Target: [NiFe]-hydrogenase assembly chaperone HybE, from Aquaspirillaceae (possibly one domain of it): MNPSATLCAVFQRIQTERMADVPLLNPAIQVEAVGFRLWQDSWLGVLITPWCMNLLALAETVPFAPLALDGSHSIALPDGPVNFAGAFEPALGHYRQASLFSPMWQFASQAAARATAEEVMNLLFPATPAPDLSRRRLFGLRA

Starting binder, a 91-residue minibinder: QTLAEALAEKAEEEMKYLKEKVLKSLDPEQAEEFKKLFDSLEKAFDKMIEKILKKSEEDEEDESPNFQLFMMIINMFKNAFAQMAQMFRQQ

Modelled complex:
């Protein structure tokens, strides 16, 4: 199931319970999940918060194993591999995250942050892949 | 000395090193402005880290979420310092 609503609820709670006193919050920004879609067995999308913008991956059926503090998990996306760090939250279990922006000083509005998050997802999941020269050989065009 | 305390000390040392490198590359007027902003951010970092470390000691039963929050705060401040340094170099 698309995790967007659960992510927003969890991170809104983190904001009110654990981040309230952090001086680097951007007050123009609210928690928002952008562009979550299923890719193989993982939900990929961007989470916007007042303190960061992260690309997240959450497992659909096979849970992610814990990662060591300095561990990395490479996930092959349509535009190429992305390296993720591990993270854990009781309500989410083990998930993956890759930092895009931290802190969020450059975003003057929610709309600007959302537009950036949408552009990131469009770059990672392009609608029209470029032609592949090796595919010419598969279709018998030439060697 | 805990792992969290060691990581906070290392982060502070890295930030001070960055501060010195950037100050050497700026003219006097920019250096004064940079130092004022950097010192303000450094004070905020120290205050937040101290607060988080105290909470971790009082809430031993919830170590994993506190440690993850701690690492997130450290990384957020390190990135904030780096972004500040970059803005002054680009001017």
């Amino acid at each position: 199931m698309n995790p967007s609503a659960t992510l927003c609820a969890v991170f809104q709670r983190i904001q009110t319970e654990r981040m309230a006193d952090v001086p680097l919050l951007n007050p123009a920004i609210q928690v928002e999940a952008v562009g979550f879609r299923l890719w193989q067995d993982s939900w990929l999308g961007v989470l916007i918060t007042p303190w960061c913008m992260n690309l997240l991956a959450l497992a659909e059926t096979v849970p992610f194993a814990p990662l060591a503090l300095d561990g990395s998990h490479s996930i092959a996306l349509p535009d190429g591999p992305v390296n993720f760090a591990g993270a854990f939250e009781p309500a989410l279990g083990h998930y993956r995250q890759a930092s895009l922006f931290s802190p969020m000083w450059q975003f003057a509005s929610q709309a600007a942050a959302r537009a950036t998050a949408e552009e990131v997802m469009n770059l990672l999941f392009p609608a029209t892949p470029a032609p592949d020269l090796s595919r010419r050989r598969l279709f018998g065009l030439r060697a | 000395q805990t792992l969290a305390e060691a990581l906070a000390e290392k982060a502070e040392e890295e930030m001070k090193y960055l501060k010195e490198k950037v100050l050497k590359s700026l003219d006097p007027e920019q250096a004064e402005e940079f130092k004022k902003l950097f010192d303000s951010l450094e004070k905020a970092f120290d205050k937040m880290i101290e607060k988080i470390l105290k909470k971790s000691e009082e809430d031993e039963e919830d170590e994993s979420p506190n440690f993850q929050l701690f690492m997130m705060i450290i990384n957020m401040f390190k990135n904030a310092f780096a972004q500040m340094a970059q803005m002054f170099r680009q001017q």

Every structure and every binding outcome below was computed by a model rather than measured, so experiments might show something different.

## Step 1: Asn66, Leu69, Met76 and Phe77

The substitutions Asn66→Glu, Leu69→Phe, Met76→Arg and Phe77→Tyr, all on the binder's third helix, were predicted to be strongly deleterious together, and the starting design remained the running best. Beforehand, Met76 lay against the target's Leu24, Trp51 and Pro103, Phe77 against its Pro23 and Leu24, and Leu69 against its Arg18. Asn66 only grazed Arg18. The model could not place the variant with confidence, so no new contacts could be read. A likely contributor was the charge of Arg76, which suited a greasy patch poorly, but the four changes were not separated.

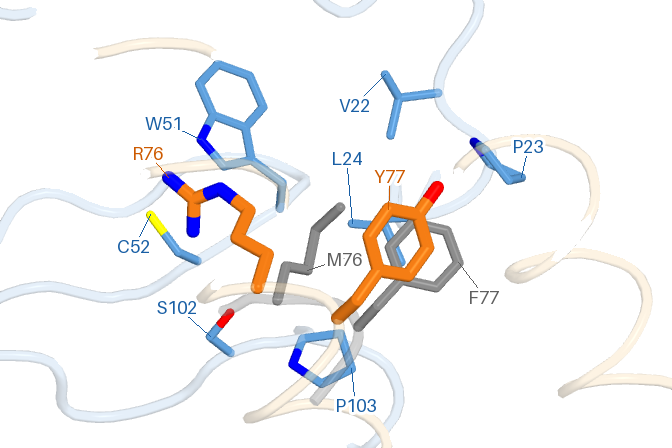
Close-up of Met76→Arg and Phe77→Tyr, with the old side chains in gray, the new ones in orange and target residues, including Val22, Leu24, Trp51 and Pro103, in blue. These views use one predicted model apiece and draw its polar contacts as dashes; only those that persist from model to model count as bonds in the text.

## Step 2: Pro65 and Gln68

Pro65→Val and Gln68→Ile, near the start of the third helix, were predicted to be deleterious as a pair, and neither was kept. Pro65 had no steady contact with the target. Gln68 rested on the target's Ala87 and Phe88, and its side chain hydrogen-bonded to the backbone of Phe88. The placement of the variant was again too uncertain to read. Isoleucine's side chain cannot form a hydrogen bond, which may have mattered, though Val65 could have played a part.

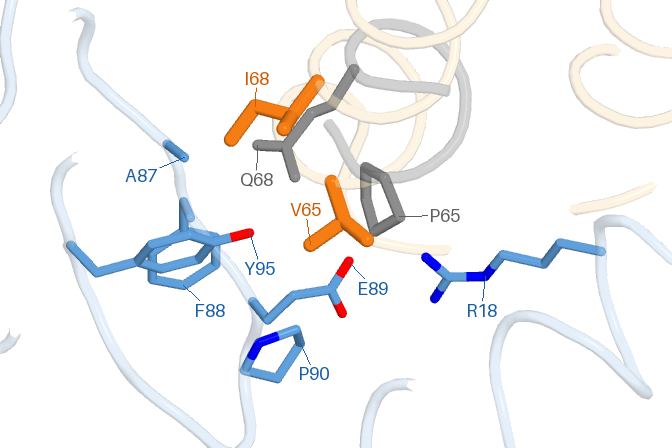
Close-up of Gln68→Ile and Pro65→Val, with target residues Ala87, Phe88, Glu89 and Pro90.

## Step 3: Ser64, Leu69 and Gln83

Ser64→Leu, Leu69→Phe and Gln83→Tyr were predicted to be beneficial together, and all three were carried into a new running best. Residue 64 had no steady contact before or after. Phe69 kept the contact with the target's Arg18 and added Met19. At the far end of the helix, Gln83 gave up a hydrogen bond to the backbone of Ser102, while Tyr83 settled against Trp105. Larger aromatic side chains probably offered more surface at positions 69 and 83, but the step did not show which substitution helped.

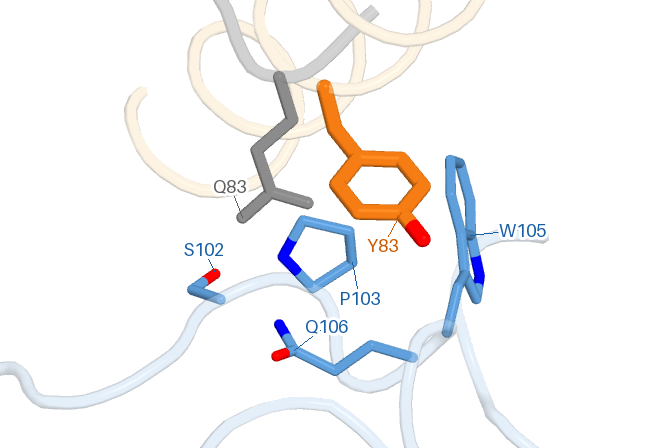
Close-up of Gln83→Tyr, with target residues Ser102, Pro103, Trp105 and Gln106.

## Step 4: Gln68 and Asn79

Gln68→Ser and Asn79→Asp were predicted to be strongly beneficial as a pair, and both joined the running best. Ser68 kept the side-chain hydrogen bond to the backbone of the target's Phe88 and touched both Ala87 and Phe88. Asp79 still hydrogen-bonded to Ser102 and lay against it. Elsewhere, the binder's Leu7 reached Leu69 of the target and Phe69 reached its Ile14, while Met72 lost Met19 and Phe77 lost Pro23. One inference is that a small polar residue fitted beside Phe88 better than a long one; the share owed to Asp79 stayed unknown.

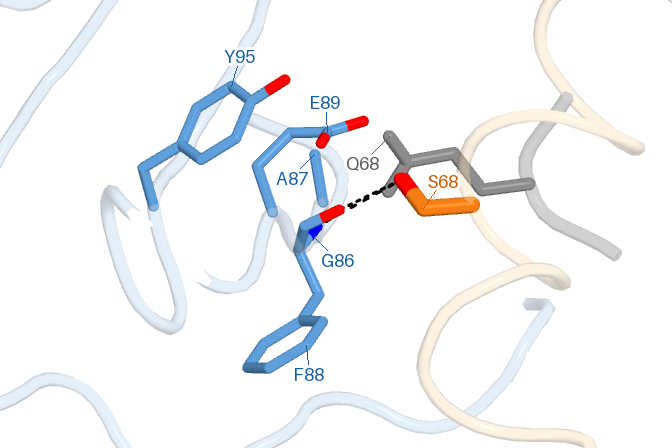
Close-up of Gln68→Ser, with target residues Ala87, Phe88 and Glu89.

## Step 5: Tyr83

Tyr83→Phe, a single substitution, was predicted to be about neutral, so the running best kept its tyrosine. Both side chains lay against the target's Pro103 and Trp105. The two differ only by a hydroxyl group, which therefore seemed to add little; the aromatic ring appeared to do most of the work. Small shifts occurred at the other end of the helix, where Leu64 and Pro65 gained contacts with Phe88 and Pro90 and Ser68 lost Ala87.

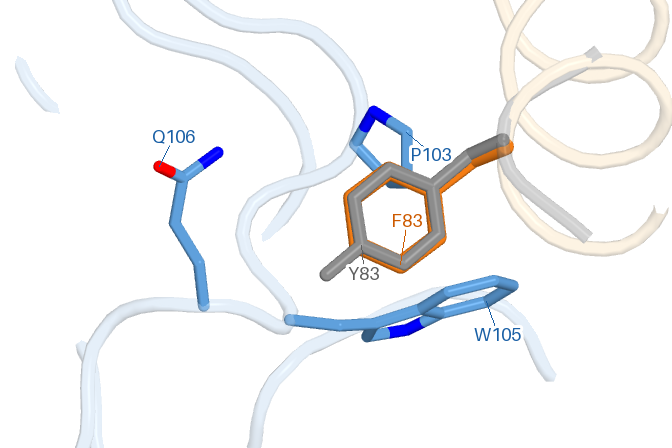
Close-up of Tyr83→Phe, with target residues Pro103, Trp105 and Gln106.

## Step 6: Leu37, Glu58, Met71 and Tyr83

Leu37→Lys, Glu58→Asp, Met71→Gln and Tyr83→Met were predicted to be deleterious together, and the running best stood. Residues 37, on the second helix, and 58, in a loop, had no steady target contact in either version. Gln71 still touched the target's Leu69, and Met83 still touched Pro103 and Trp105. The only listed loss was the contact between the binder's Met76 and Val22. The contacts thus did not explain the result well; polar Gln71 against a greasy leucine was one possible weakness.

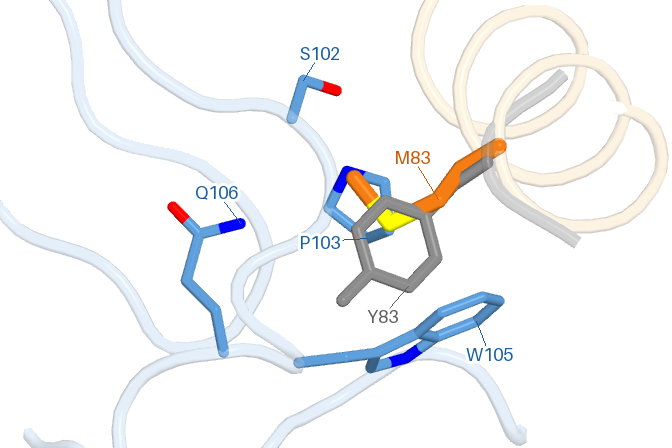
Close-up of Tyr83→Met, with target residues Ser102, Pro103, Trp105 and Gln106.

## Step 7: Ser68

Ser68→Ile, tried alone, was predicted to be deleterious, and Ser68 stayed. The serine had touched the target's Ala87 and Phe88 and hydrogen-bonded through its side chain to the backbone of Phe88. Ile68 held no steady contact at all. Leu7, Phe69 and Met72 also lost contacts, with Leu69, Ile14 and Trp51 respectively. Here the effect belonged to one residue: a bulky side chain without hydrogen-bonding ability probably could not replace the small polar one.

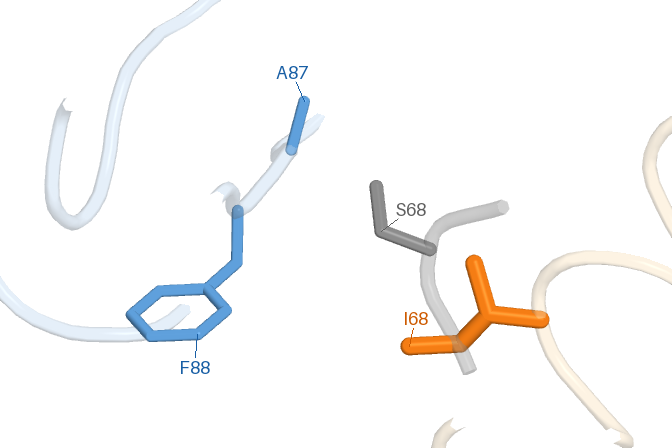
Close-up of Ser68→Ile, with target residues Ala87 and Phe88.

## Step 8: Ile73

Ile73→Val, a single substitution in the middle of the third helix, was predicted to be about neutral, and the running best was unchanged. Ile73 had rested on the target's Met19; the slightly shorter valine no longer made that contact steadily. Since the loss cost little in the prediction, this contact probably contributed only modestly.

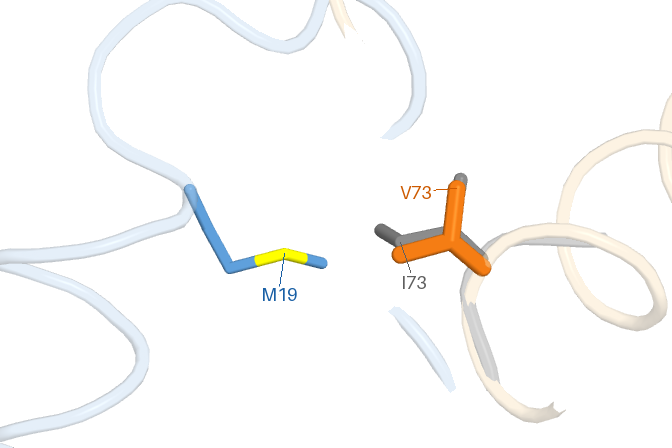
Close-up of Ile73→Val, with target residue Met19.

## Step 9: Ala44, Phe77 and Ala80

Ala44→Glu, on the second helix, with Phe77→Leu and Ala80→Pro, on the third, were predicted to be strongly deleterious together, and none was kept. Ala44 had sat against the target's Pro23, Phe77 against its Val22 and Leu24, and Ala80 against its Leu24 and Trp105. The variant had no trustworthy placement, so its contacts could not be compared. Proline commonly disrupts a helix, making Ala80→Pro a plausible culprit, though an unproven one in this group.

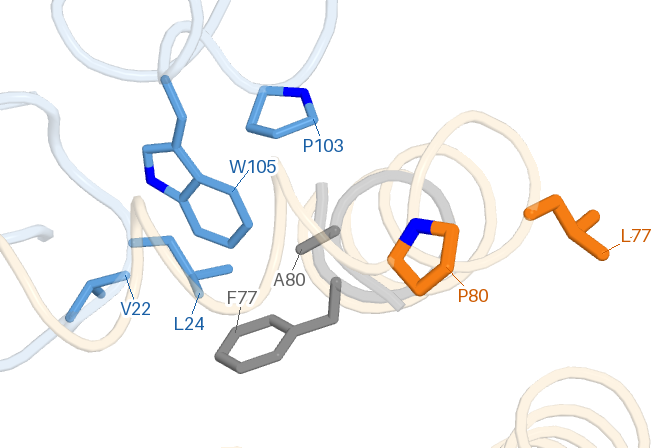
Close-up of Phe77→Leu and Ala80→Pro, the variant laid onto the earlier design's pose, with target residues Val22, Leu24, Pro103 and Trp105.

## Step 10: Phe69, Met71, Met72 and Asp79

Phe69→His, Met71→Val, Met72→Leu and Asp79→Tyr were predicted to be strongly deleterious as a set, leaving the running best in place. Phe69 had touched the target's Ile14, Arg18 and Met19; Met71 its Leu69; Met72 its Trp51. Asp79 had hydrogen-bonded to Ser102. The model gave no dependable position for the variant. Replacing small, acidic Asp79 with a bulky neutral ring may have hurt, but so may the more polar His69.

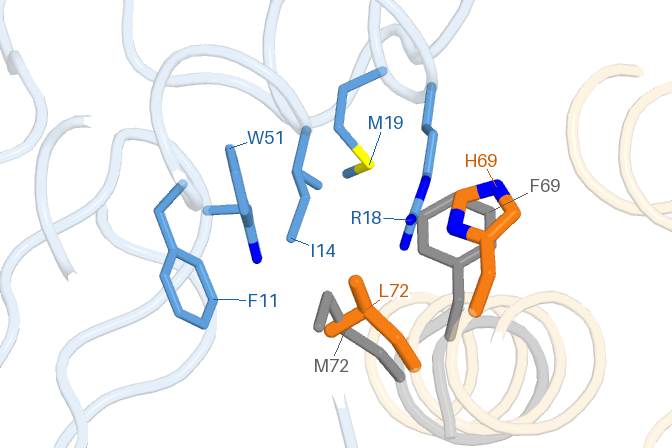
Close-up of Phe69→His and Met72→Leu, with target residues Ile14, Arg18, Met19 and Trp51.

## Step 11: Leu41, Phe69 and Ala80

Leu41→Tyr, on the second helix, with Phe69→Arg and Ala80→Gln, on the third, were predicted to be strongly deleterious together, and the running best was retained. Leu41 had made only marginal contact with the target's Pro23 and Leu24. Phe69 had covered Ile14, Arg18 and Met19, and Ala80 had met Leu24 and Trp105. The new complex could not be located reliably. Arg69 would have brought a positive charge toward the target's own Arg18, a likely but not isolated problem.

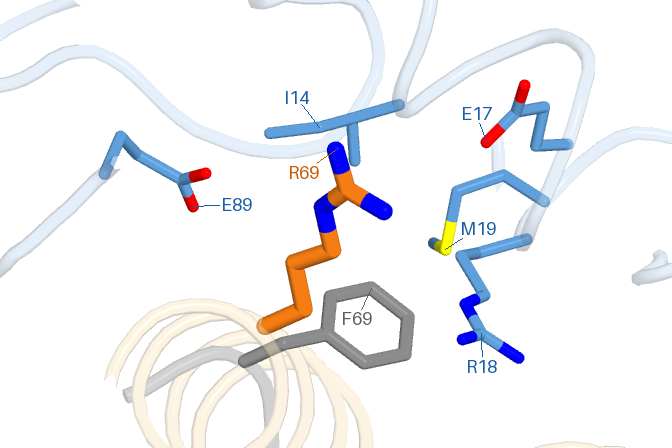
Close-up of Phe69→Arg, with target residues Ile14, Glu17, Arg18 and Met19.

## Step 12: Leu7, Leu64, Phe67 and Asp79

Leu7→Met, on the first helix, with Leu64→Phe, Phe67→Asn and Asp79→Glu, on the third, were predicted to be strongly deleterious together, and all were dropped. This time the contacts were readable. Met7 still met the target's Leu69, Phe64 gained Pro66, Phe88 and His94, and Asn67 touched Leu69. Glu79 stayed against Ser102 but lost the hydrogen bond, and Ala80 lost Trp105. The longer acid at position 79 may have fitted less well; evidently, added contacts at Phe64 did not rescue the set.

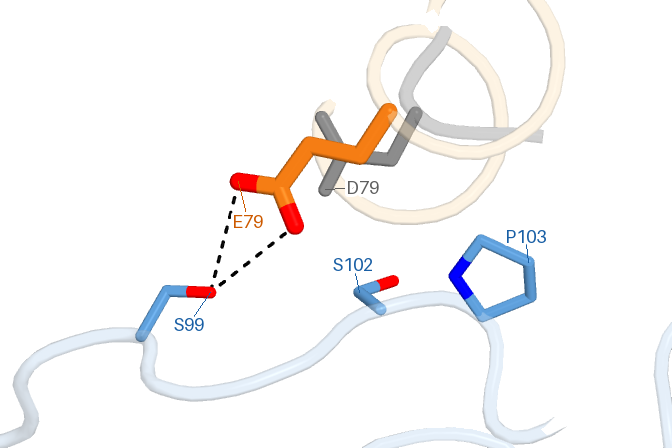
Close-up of Asp79→Glu, with target residues Ser99, Ser102 and Pro103.

## Step 13: Phe70, Met76 and Tyr83

Phe70→Leu, Met76→Ala and Tyr83→Met were predicted to be about neutral together, so the running best did not change. Residue 70 had no steady target contact in either form. Met76 had touched the target's Met19, Val22, Leu24 and Trp51, whereas Ala76 kept only Leu24. Met83 held on to Pro103 and Trp105. The modest net effect suggested that Met76's many contacts were worth less than their number implied, unless another change compensated.

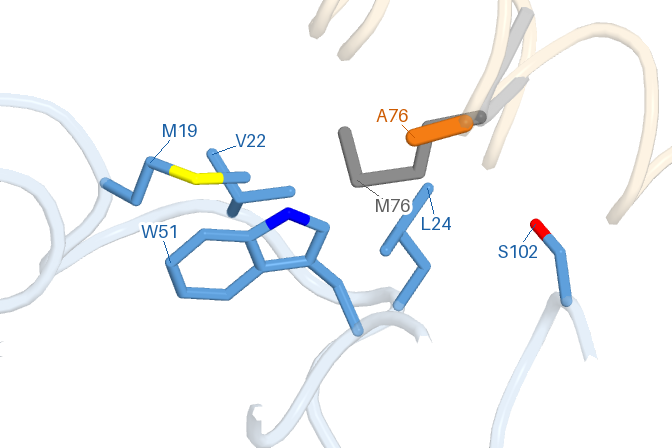
Close-up of Met76→Ala, with target residues Met19, Val22, Leu24 and Trp51.

## Step 14: Pro65

Pro65→Glu, a single substitution, was predicted to be beneficial and entered the running best. Pro65 had made no steady contact; Glu65 lay against the target's Pro90. It also sat near the target's Glu89, a like charge that would ordinarily count against it. Leu64 gained Phe88 and Met72 gained Met19, while Ser68 lost Ala87. The added contacts may have outweighed the repulsion, but they explained the gain only in part.

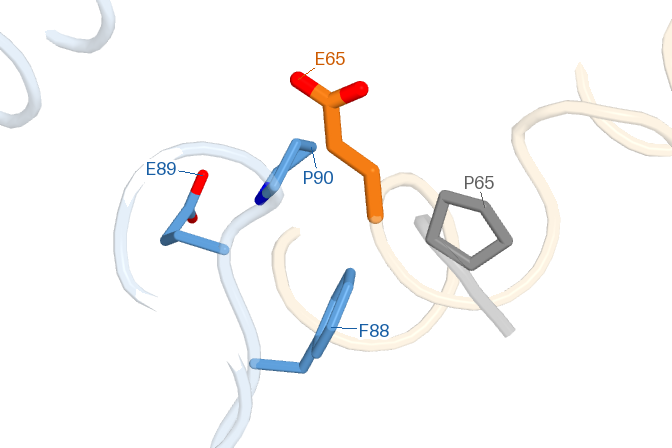
Close-up of Pro65→Glu, with target residues Phe88, Glu89 and Pro90.

## Step 15: Met48, Phe67, Met76 and Met84

Met48→Lys, on the second helix, with Phe67→Leu, Met76→Ala and Met84→Ile, on the third, were predicted to be beneficial together, and all four were carried forward. Met48 had only touched the target's Val22. Lys48 kept that contact, formed a salt bridge with Asp21 and hydrogen-bonded to the backbone of Arg18. Leu67 still met Leu69, Ile84 newly met Trp105, and Ala76 retained only marginal contact. The opposite charges of Lys48 and Asp21 offered a natural reason for the gain, though the group was never split.

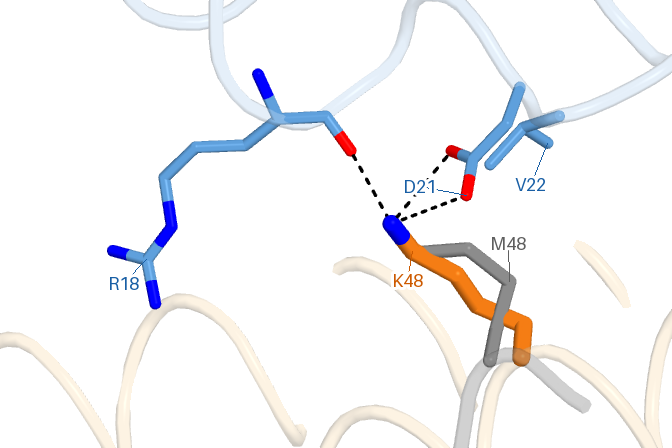
Close-up of Met48→Lys, with target residues Arg18, Asp21 and Val22.

## Step 16: Leu3, Lys48, Phe77 and Ala80

Leu3→Glu, Lys48→Arg, Phe77→Glu and Ala80→Gly were predicted to be strongly deleterious together, and the running best held. Leu3, on the first helix, had just grazed the target's Leu69. Lys48 had paired with Asp21, Phe77 had lain against Val22 and Leu24, and Ala80 against Leu24 and Trp105. No reliable placement emerged. Arg48 would have preserved the positive charge, so the negative charge of Glu77 against greasy residues seemed the likelier fault.

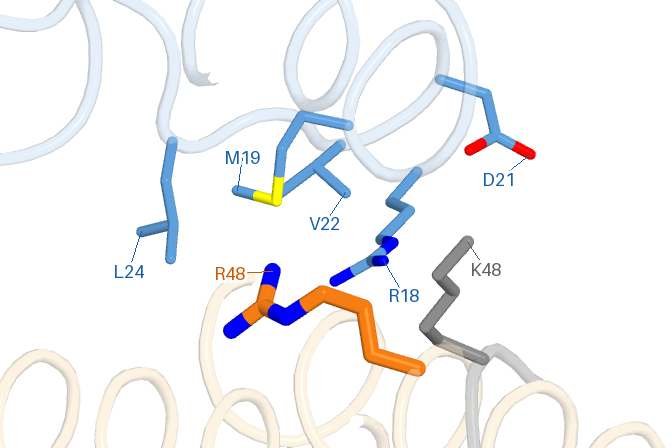
Close-up of Lys48→Arg, with target residues Arg18, Asp21, Val22 and Leu24.

## Step 17: Leu3, Lys55 and Met87

Leu3→Glu, Lys55→Glu and Met87→Gln were predicted to be about neutral as a set, and the running best was left alone. Glu3 touched the target's Leu69, which Leu3 had only grazed. Glu55, in a loop, came just within reach of Arg18, and residue 87 had no steady contact either way. These positions lay at the margin of the interface, which probably explained the small effect.

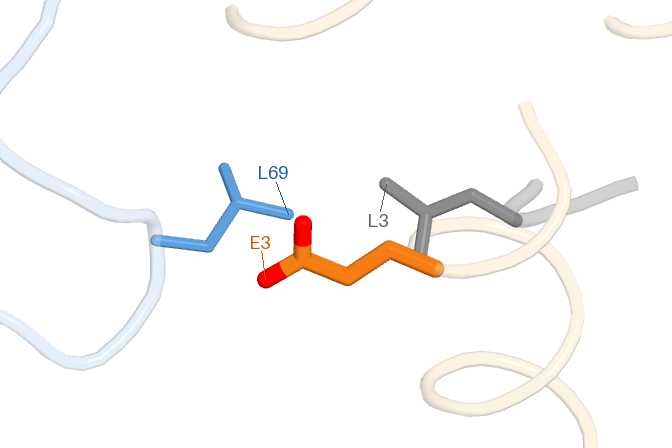
Close-up of Leu3→Glu, with target residue Leu69.

## Step 18: Gln1, Leu37, Glu58 and Glu61

Gln1→Glu, Leu37→Ala, Glu58→Asp and Glu61→Val were predicted to be about neutral together, and none was adopted. Residues 1, 37 and 58 had no steady target contact before or after. Glu61, in the loop before the third helix, had grazed the target's Arg18; Val61 lay against Pro90 instead. Ala80 lost its contact with Leu24. One marginal contact had apparently been traded for another of similar worth.

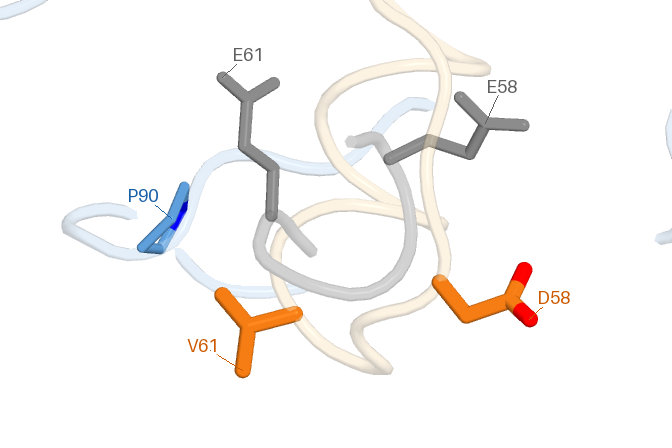
Close-up of Glu61→Val and Glu58→Asp, the old binder laid onto the new pose, with target residue Pro90.

## The best design and what this target wanted

The overall best was the design reached at step 15, predicted to bind far better than the starting one: QTLAEALAEKAEEEMKYLKEKVLKSLDPEQAEEFKKLFDSLEKAFDKKIEKILKKSEEDEEDELENLSFFMMIINAFKDAFAYIAQMFRQQ

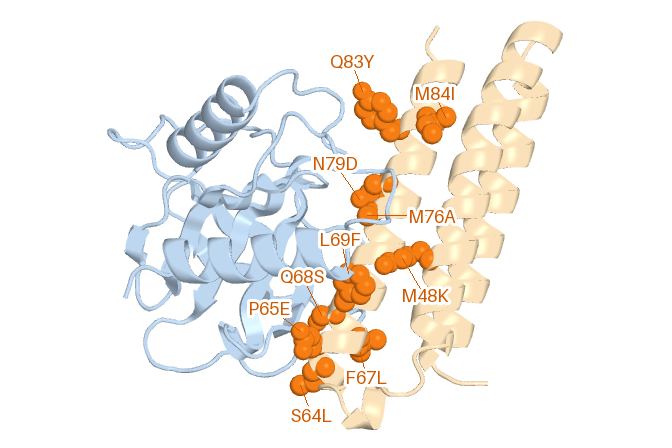
The whole final complex, with the target in pale blue, the binder in pale orange and the side chains that differ from the start as orange spheres.

The third helix carried most of the interface. At position 68 the predictions favored a small polar side chain that could hydrogen-bond to the backbone of the target's Phe88; isoleucine was deleterious even alone. At 83 they favored a large, greasy side chain against Pro103 and Trp105. Phenylalanine matched tyrosine there, while methionine appeared in one neutral and one deleterious group.

Other lessons came from grouped substitutions and deserve more doubt. Phe69 suited the surface around Ile14, Arg18 and Met19, whereas histidine and arginine appeared only in failing groups. Asp79 hydrogen-bonded to Ser102 and, in the final model, also formed a salt bridge with Arg142; glutamate and tyrosine fared poorly in company. Phe77 and Ala80 were best left alone, since every group that changed them was strongly deleterious. On the second helix, positive charge at 48 and 51 faced Asp21.

Position 76 tolerated alanine, and 73 tolerated valine. Glu65 helped by itself, for reasons only partly clear. Overall, the predictions favored keeping charge away from the greasy patch around Val22, Leu24 and Trp51, avoiding proline within the third helix, and placing positive charge beside Asp21.